Tuning a helical minibinder against YneA from Bacillus pumilus

The starting design was an 84-residue minibinder that used three helices to contact its target, the cell division suppressor protein YneA of Bacillus pumilus. Nothing was measured at the bench: every structure and effect described here came from a structure prediction model.

Target sequence: MRLKESIIFIGVFSFIVGIFLSLIAVTSHNDPNQYVKIEVQSGDTLWGLADQVNDSKSIDKNAFIDWVTQHNDLASTEIQPGDILVIPVKKEHPFVYQLATVQ

Starting binder: SNEEKEKKYAKQQEATEKKIVKVIHKIKKAKKKGAPPSEIKKLRRELRTLKKELAKILKKQIAVNPNNFYARILLKILRVQLAQ

In silico complex, binder last:
């Protein structure tokens, strides 16, 4: 009796976890495919850069910071003036997107 | 006034951005049809001149309104591209 209930619980839990992982993958699937380089200036923070890249309501600042940290191999979220960072570009910034794609 | 300057610089920014987009499209078309390197080099020089013009406009926008975040991020991008 309890063994069957545990198997059902594990099945339901695994299904719920799979739904969460699929949802994470779907939201990550919409991440930008283009990049630009910026030079960090005095007073810049990753949080402030997230605001500058997207002043709309839809950006997840934590997702931006995680992406930048991961793709620039940053040991922490601290950035220094003169650092060159690769940042993602989204289609909601059509001019910046054009600058990223010309080569 | 600062409001008048912001409106003026925004018009200049938009006009310069449109010119840049046109040159970018010319470069992409030229590459696709296999145009000679000299044609592409001429277009890249034109693009560089326009990027310098835009950077000057962005600096003026930031001086008038330091919270113009679009101008600040775009200038950071152009500084890297112009340094090459």
């Amino acid at each position: 009796m309890r063994l069957k209930e545990s198997i059902i619980f594990i099945g339901v839990f695994s299904f719920i976890v799979g739904i969460f992982l699929s949802l994470i993958a779907v939201t990550s699937h919409n991440d930008p495919n283009q990049y630009v380089k910026i030079e960090v200036q005095s007073g810049d923070t990753l949080w402030g850069l997230a605001d500058q890249v997207n002043d709309s309501k839809s950006i997840d600042k934590n997702a931006f910071i995680d992406w930048v940290t991961q793709h620039n191999d940053l040991a922490s979220t601290e950035i220094q003036p003169g650092d060159i960072l690769v940042i993602p570009v989204k289609k909601e910034h059509p001019f910046v997107y054009q600058l990223a794609t010309v080569q | 006034s600062n409001e008048e300057k912001e409106k003026k610089y925004a018009k200049q920014q938009e006009a310069t951005e449109k010119k840049i987009v046109k040159v970018i499209h010319k470069i992409k078309k030229a590459k696709k049809k296999g145009a000679p390197p000299s044609e592409i080099k001429k277009l890249r020089r034109e693009l560089r001149t326009l990027k310098k013009e835009l950077a000057k406009i962005l600096k003026k926008q930031i001086a008038v309104n330091p919270n113009n975040f679009y101008a600040r991020i775009l200038l950071k991008i152009l500084r890297v591209q112009l340094a090459q």

The binder's first two helices lay against the target's C-terminal helix and tail. Binder E17, I20, V21 and L54, joined by L74 from helix 3, surrounded target F95. Further along, binder I24, I27 and L47 met target V102, while K28 hydrogen-bonded to target Q98 and T101, and K31 and R44 to target Q103.

Helix 3 covered a second patch, formed by target strands and a neighboring helix. There binder I73 rested against target I38, V53 and I87, and binder I77 and V80 followed the strand running from target V36 to E39. Binder K76 formed a salt bridge with target D44. Below, residues belong to the binder unless marked as the target's, and the parent is the best design up to that point.

Mutant 1. E17→I + I24→H + L54→F + V80→I was predicted to diminish binding greatly. In the parent, E17 and L54 flanked target F95, I24 lay against target Q98, L99 and V102, and V80 covered target K37, I38 and E39. The mutant could not be placed reliably, so its contacts were unknown. A polar histidine or bulkier side chains may have disturbed close-fitting surfaces, but no single substitution could be blamed.

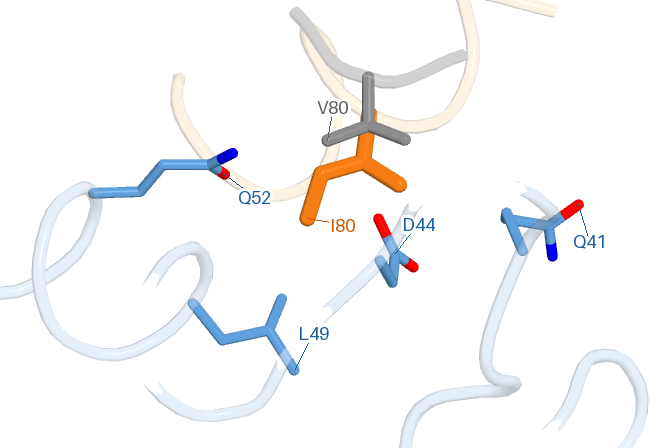
V80→I near target Q41, D44, L49 and Q52, with the parent laid onto the mutant's pose, the old side chain gray, the new one orange and target residues blue. Throughout, dashed lines are the polar contacts of just the one model drawn; the description keeps to bonds found in a majority of the models.

Mutant 2. F69→H + I77→R, both in helix 3, was predicted to destabilize the complex severely. F69 had leaned on target Q52, and I77 on target V36. No trustworthy pose emerged, though a charged arginine would plausibly be a poor partner for that nonpolar valine.

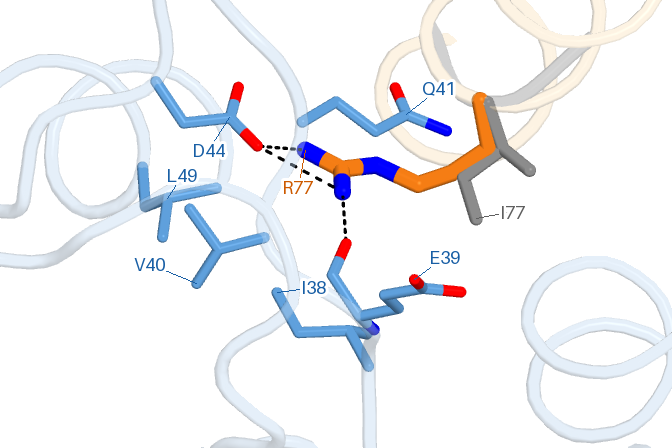
I77→R with target I38 through Q41, D44 and L49, the parent superposed on the mutant.

Mutant 3. With I73→F + K76→P, binding was predicted to diminish sharply. I73 had occupied a hydrophobic patch, while K76 had stretched across target I38, Q41 and L49, pairing with target D44 and hydrogen-bonding to target Q52. Proline cannot supply those polar interactions and tends to break helices, and phenylalanine may have been too bulky. Both explanations remained inferences, as the new pose was uncertain.

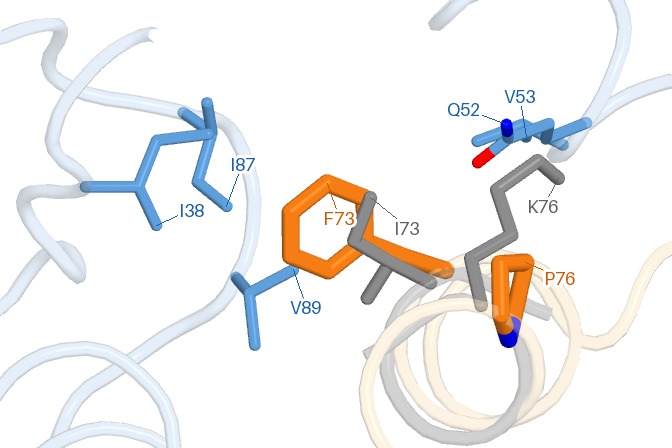
I73→F + K76→P with target I38, Q52, V53, I87 and V89, the parent overlaid on the mutant.

Mutant 4. R72→Q + L74→W was predicted to destabilize the complex greatly. R72 had only grazed target Q52, whereas L74 belonged to the cluster around target F95. Crowding by the large tryptophan ring seemed the likelier cause, although there was no dependable pose to confirm it.

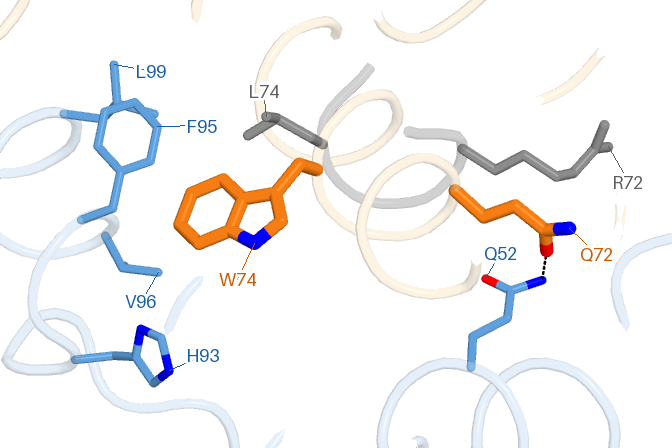
R72→Q + L74→W with target Q52, H93, F95, V96 and L99.

Mutant 5. R72→N + I73→L was predicted to boost binding, and this mutant became the parent. N72 brushed target Q52 much as arginine had. L73 kept its contact with target V53 but not those with target I38 and I87, and the backbone of K76 gained a hydrogen bond to the backbone of target E39. Leucine branches further from the main chain than isoleucine and may have let helix 3 settle against the strand, though the two substitutions were not tested separately.

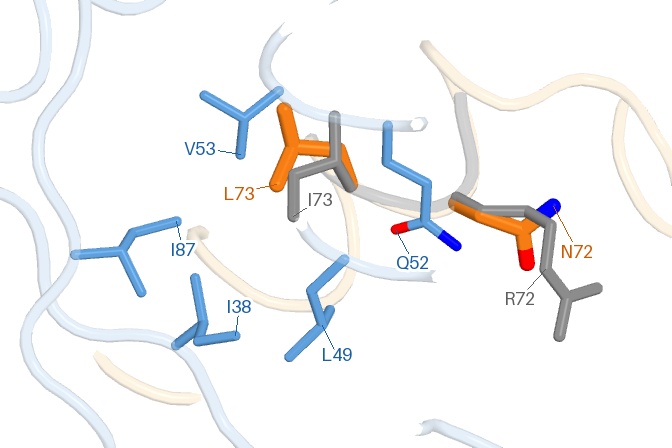
R72→N + I73→L with target I38, L49, Q52, V53 and I87.

Mutant 6. The set E17→I + F69→L + K76→Y + R79→S was predicted to diminish binding steeply. In the parent, K76 and R79 formed salt bridges with target D44 and E39, respectively, while E17 touched target F95 and F69 touched target Q52. Removing both positive charges opposite these acidic residues was a plausible cause, but the mutant's placement was too uncertain to interpret.

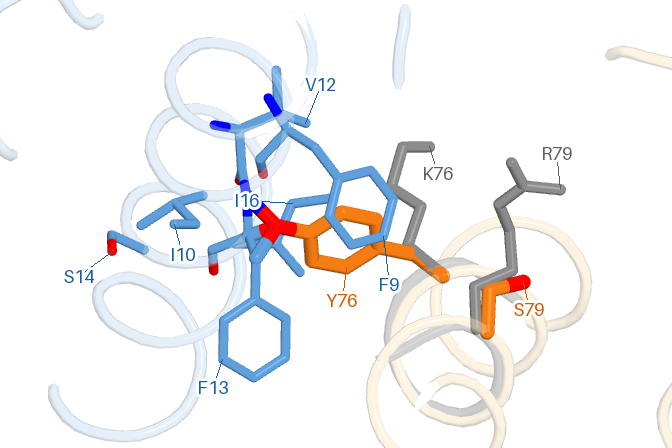
K76→Y + R79→S with target F9, I10, F13 and I16, the parent laid onto the mutant's pose.

Mutant 7. For I20→L + I77→Q, the prediction was a heavily destabilized complex. I20 had contacted target F95, and I77 had sat against target V36 and V96. No reliable arrangement was found. As in mutant 2, a polar side chain at position 77 may have suited its valine neighbors poorly, although the altered shape at position 20 could also have mattered.

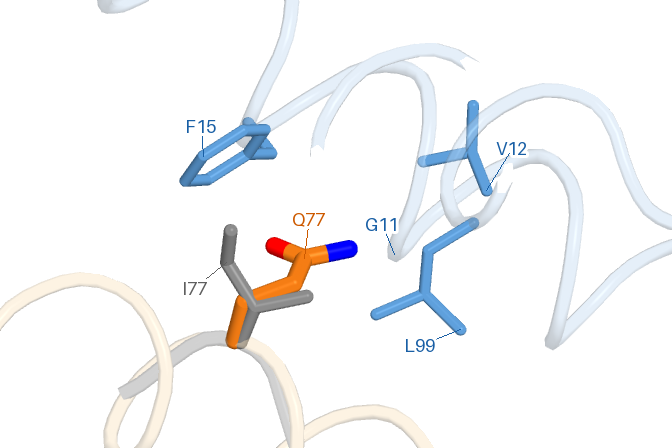
I77→Q with target G11, V12, F15 and L99, the parent superposed on the mutant.

Mutant 8. K28→Y + L78→Y was predicted to diminish binding by a wide margin. K28 had hydrogen-bonded to target Q98 and T101, and L78 had just reached target L99. Losing the lysine's bonds or fitting two rigid rings beside the target's terminal helix may have been costly, but the pose was too doubtful to tell.

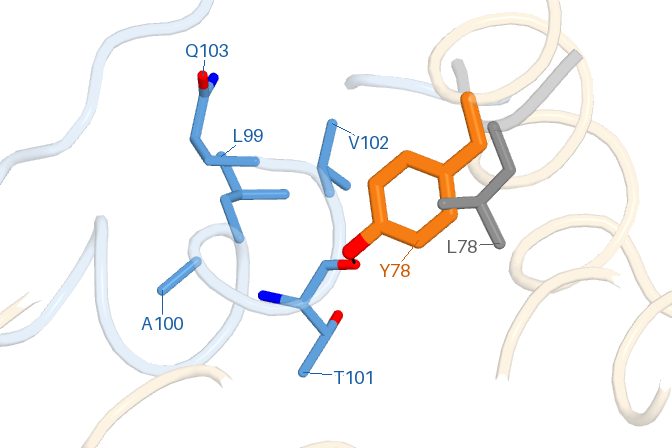
L78→Y with target L99 through Q103.

Mutant 9. Introducing K76→T + R79→Y + V80→Q + Q81→F along helix 3 was predicted to destabilize the complex drastically. The original residues had supplied the salt bridges to target D44 and E39, nonpolar contact with target I38, and a hydrogen bond from Q81 to the backbone of target L99. The mutant had no credible pose, perhaps because so much complementary chemistry changed at once.

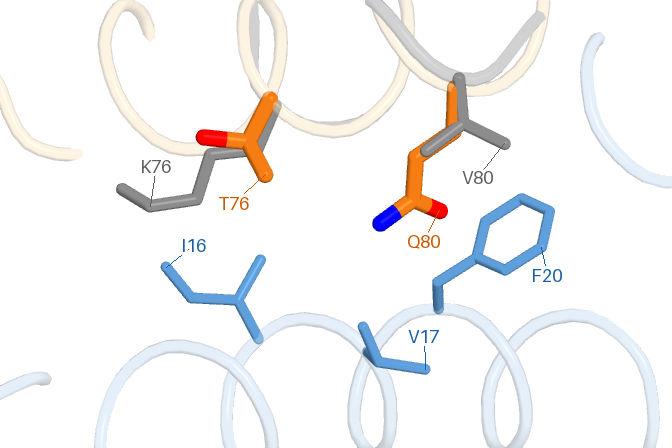
K76→T + V80→Q with target I16, V17 and F20, the parent overlaid on the mutant.

Mutant 10. E17→M + R79→T was predicted to leave binding essentially unchanged, so the parent was kept. M17 still lay against target F95, and T79 touched target E39 without a salt bridge. K28, L78 and Q81 gained packing near the target's C-terminus, while K31 and R44 lost hydrogen bonds to the backbone of target Q103. The salt bridge at position 79 thus appeared dispensable, which shifted suspicion in mutants 6 and 9 toward their other substitutions, including the shared loss of K76.

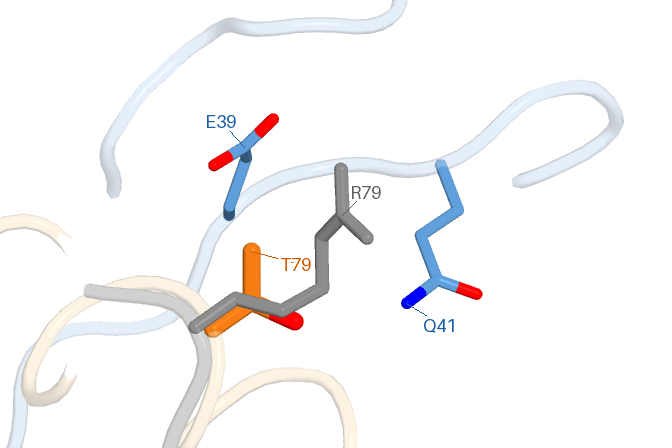
R79→T with target E39 and Q41.

Mutant 11. K5→L + F69→G was predicted to stabilize the complex, and both substitutions were carried forward. Position 5 had no lasting contact with the target before or after. G69 only skimmed target Q52, where phenylalanine had rested, and K31 and R44 lost their hydrogen bonds to the backbone of target Q103. The contacts therefore did not explain the gain.

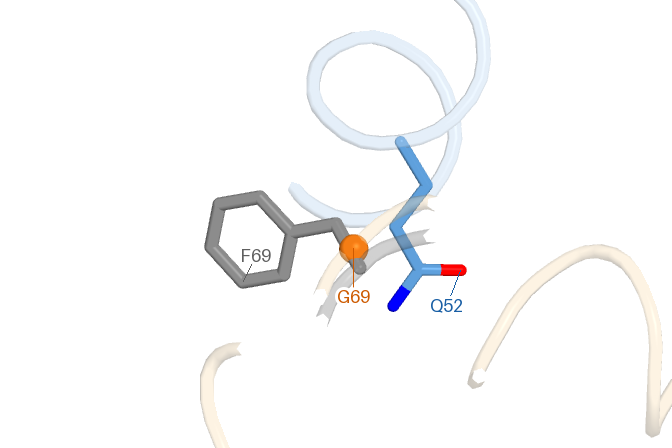
F69→G with target Q52.

Mutant 12. With K18→A + K33→A + R48→K + L75→Y, binding was predicted to diminish slightly, and the parent stayed. None of the four original residues contacted the target consistently, and among their replacements only Y75 grazed it, at target Q41. I27 gained contact with target V102, and K31 and R44 recovered their bonds to target Q103. These added contacts left the small decline unexplained.

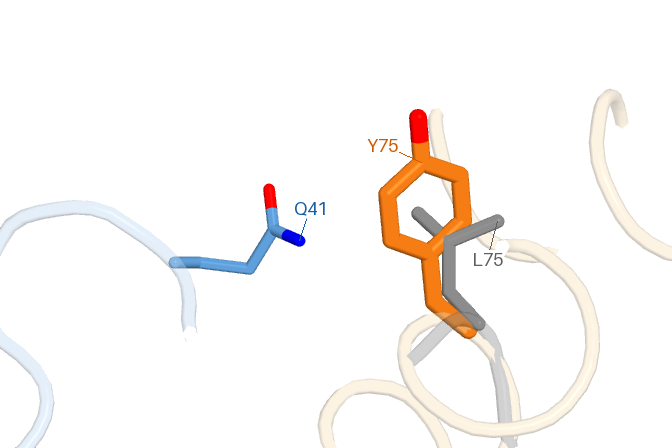
L75→Y with target Q41.

Mutant 13. K7→A + K33→A made no appreciable difference to predicted stability and was not adopted. Both helix 1 positions stayed out of steady contact with the target, and Q81 picked up contact with target Q103. The two lysines seemed to matter little to the interface.

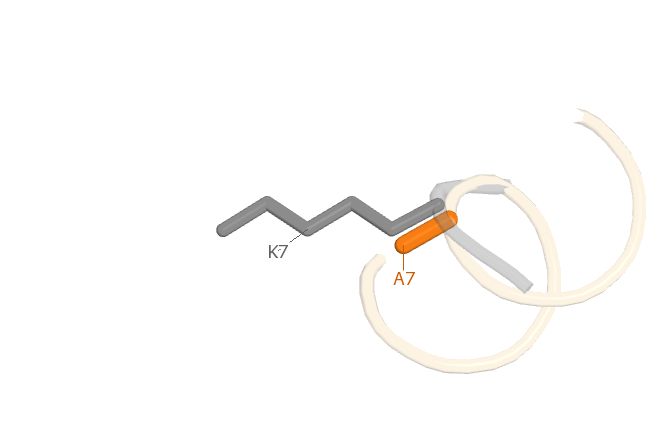
K7→A, with no target residue near enough to draw.

Mutant 14. T16→V + N67→G left predicted binding about level with the parent, which was retained. Neither position engaged the target directly. Elsewhere, E17 formed a salt bridge with target R2, Y70 touched target M1 and I27 touched target V102, with no evident net benefit.

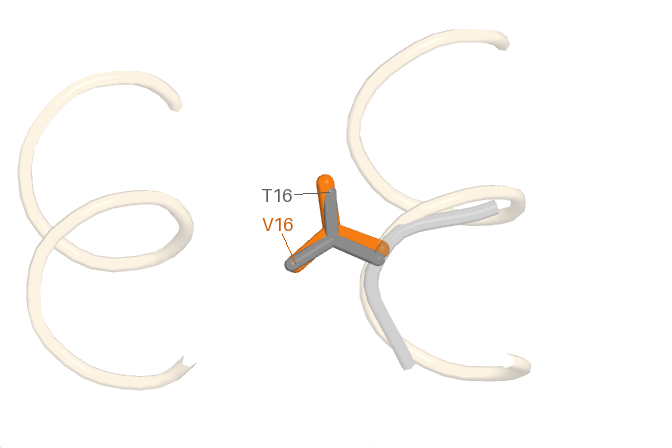
T16→V, with no target residue within drawing range.

Mutant 15. N67→G + L75→Y was predicted neither to stabilize nor to destabilize the complex noticeably, and was set aside. G67, in a loop, made no steady contact, but Y75 now rested on target Q41. K31 and R44 hydrogen-bonded to target Q103, and K76 added packing against target E39. Again, a fuller interface did not bring a better prediction.

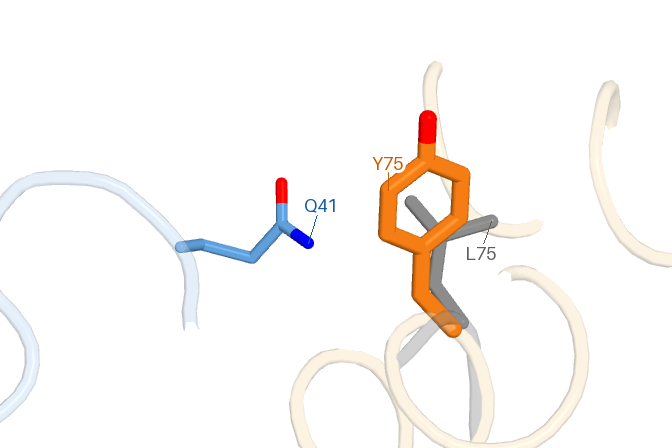
L75→Y beside target Q41.

Mutant 16. L5→K + R44→Y + G69→F + L73→M was predicted to leave binding about the same, so the parent remained. Position 5 stayed clear of the target, and Y44 grazed target V102 as arginine had. F69 regained its contact with target Q52, while K76 lost its hydrogen bond to that residue. Where L73 had pressed on target Q52 and V53, M73 spread light contacts across the patch. Since this mutant reversed mutant 11 without a clear cost, Y44 or M73 may have compensated.

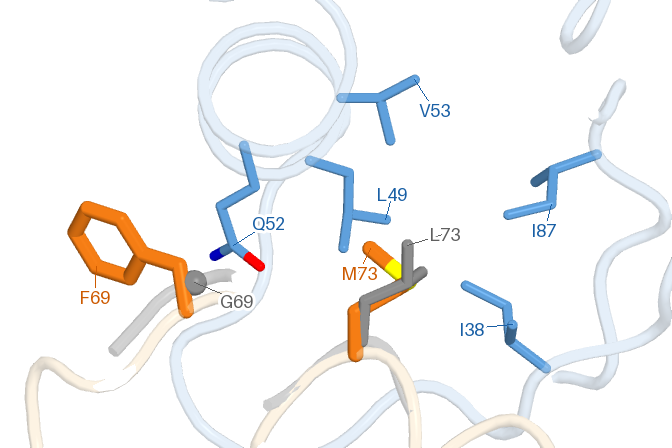
G69→F + L73→M with target I38, L49, Q52, V53 and I87.

Mutant 17. K33→A + A55→Y + N67→G + L75→Y was predicted to boost binding and replaced the parent. Y75 lay against target Q41, while the other three positions made no steady contact. K76 added packing against target D44, and R79 gained both packing and a renewed salt bridge with target E39, which may have secured helix 3. Only K33→A + A55→Y separated this mutant from mutant 15. K33→A had brought no evident benefit in other combinations, suggesting an indirect role for Y55, but A55→Y was never tested alone.

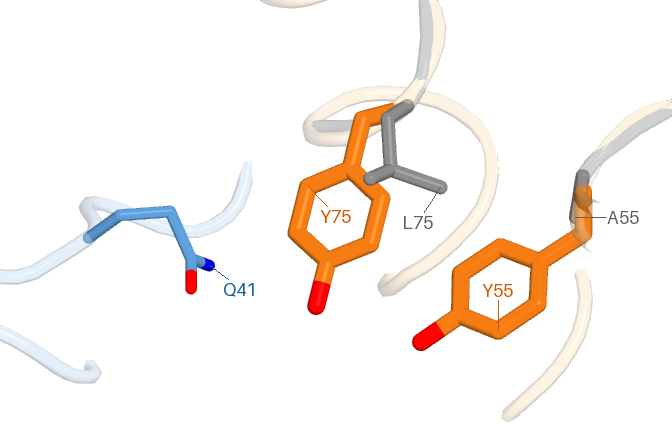
A55→Y + L75→Y with target Q41.

Mutant 17 was the best design overall and was predicted to bind far better than the starting binder. It carried K5→L + K33→A + A55→Y + N67→G + F69→G + R72→N + I73→L + L75→Y.

Final binder: SNEELEKKYAKQQEATEKKIVKVIHKIKKAKKAGAPPSEIKKLRRELRTLKKELYKILKKQIAVNPGNGYANLLYKILRVQLAQ

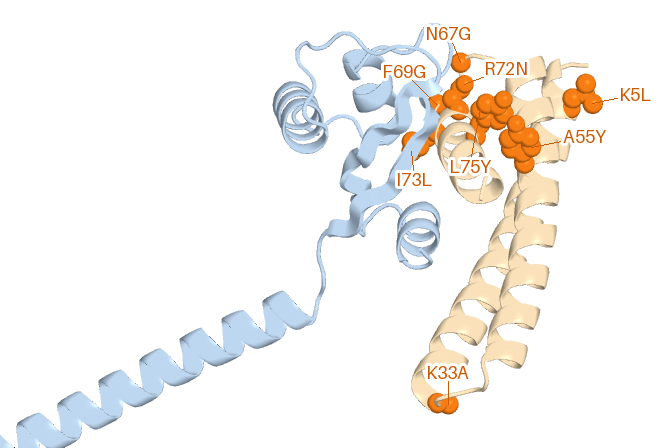
The whole final complex, with the target pale blue, the binder pale orange and side chains that differ from the start as orange spheres.

Taken together, the predictions favored a binder that held two parts of YneA at once. At the target's C-terminus, they favored aliphatic side chains, with I20, V21, L54 and L74 around target F95, and I24 and L47 against target V102. Position 17 accepted either glutamate or methionine. The hydrogen-bond donors K28 and Q81 were retained, whereas bonds to target Q103 appeared optional.

On the second patch, the predictions favored lysine at position 76, whose long chain could cross target I38 and L49 and still bring a positive charge to target D44. Around it they favored moderately sized hydrophobic residues: leucine or possibly methionine at 73, isoleucine at 77 and valine at 80. Y75 against target Q41 and R79 against target E39 completed the best interface, though neither appeared decisive, and position 69 did not need a large side chain.

The predictions argued against replacing K76, putting proline in helix 3, placing polar residues at 24, 77 or 80, and introducing aromatic rings at 28, 54, 73, 74, 78 or 81. Each of those substitutions came with others, so these cautions apply most firmly to the combinations tried.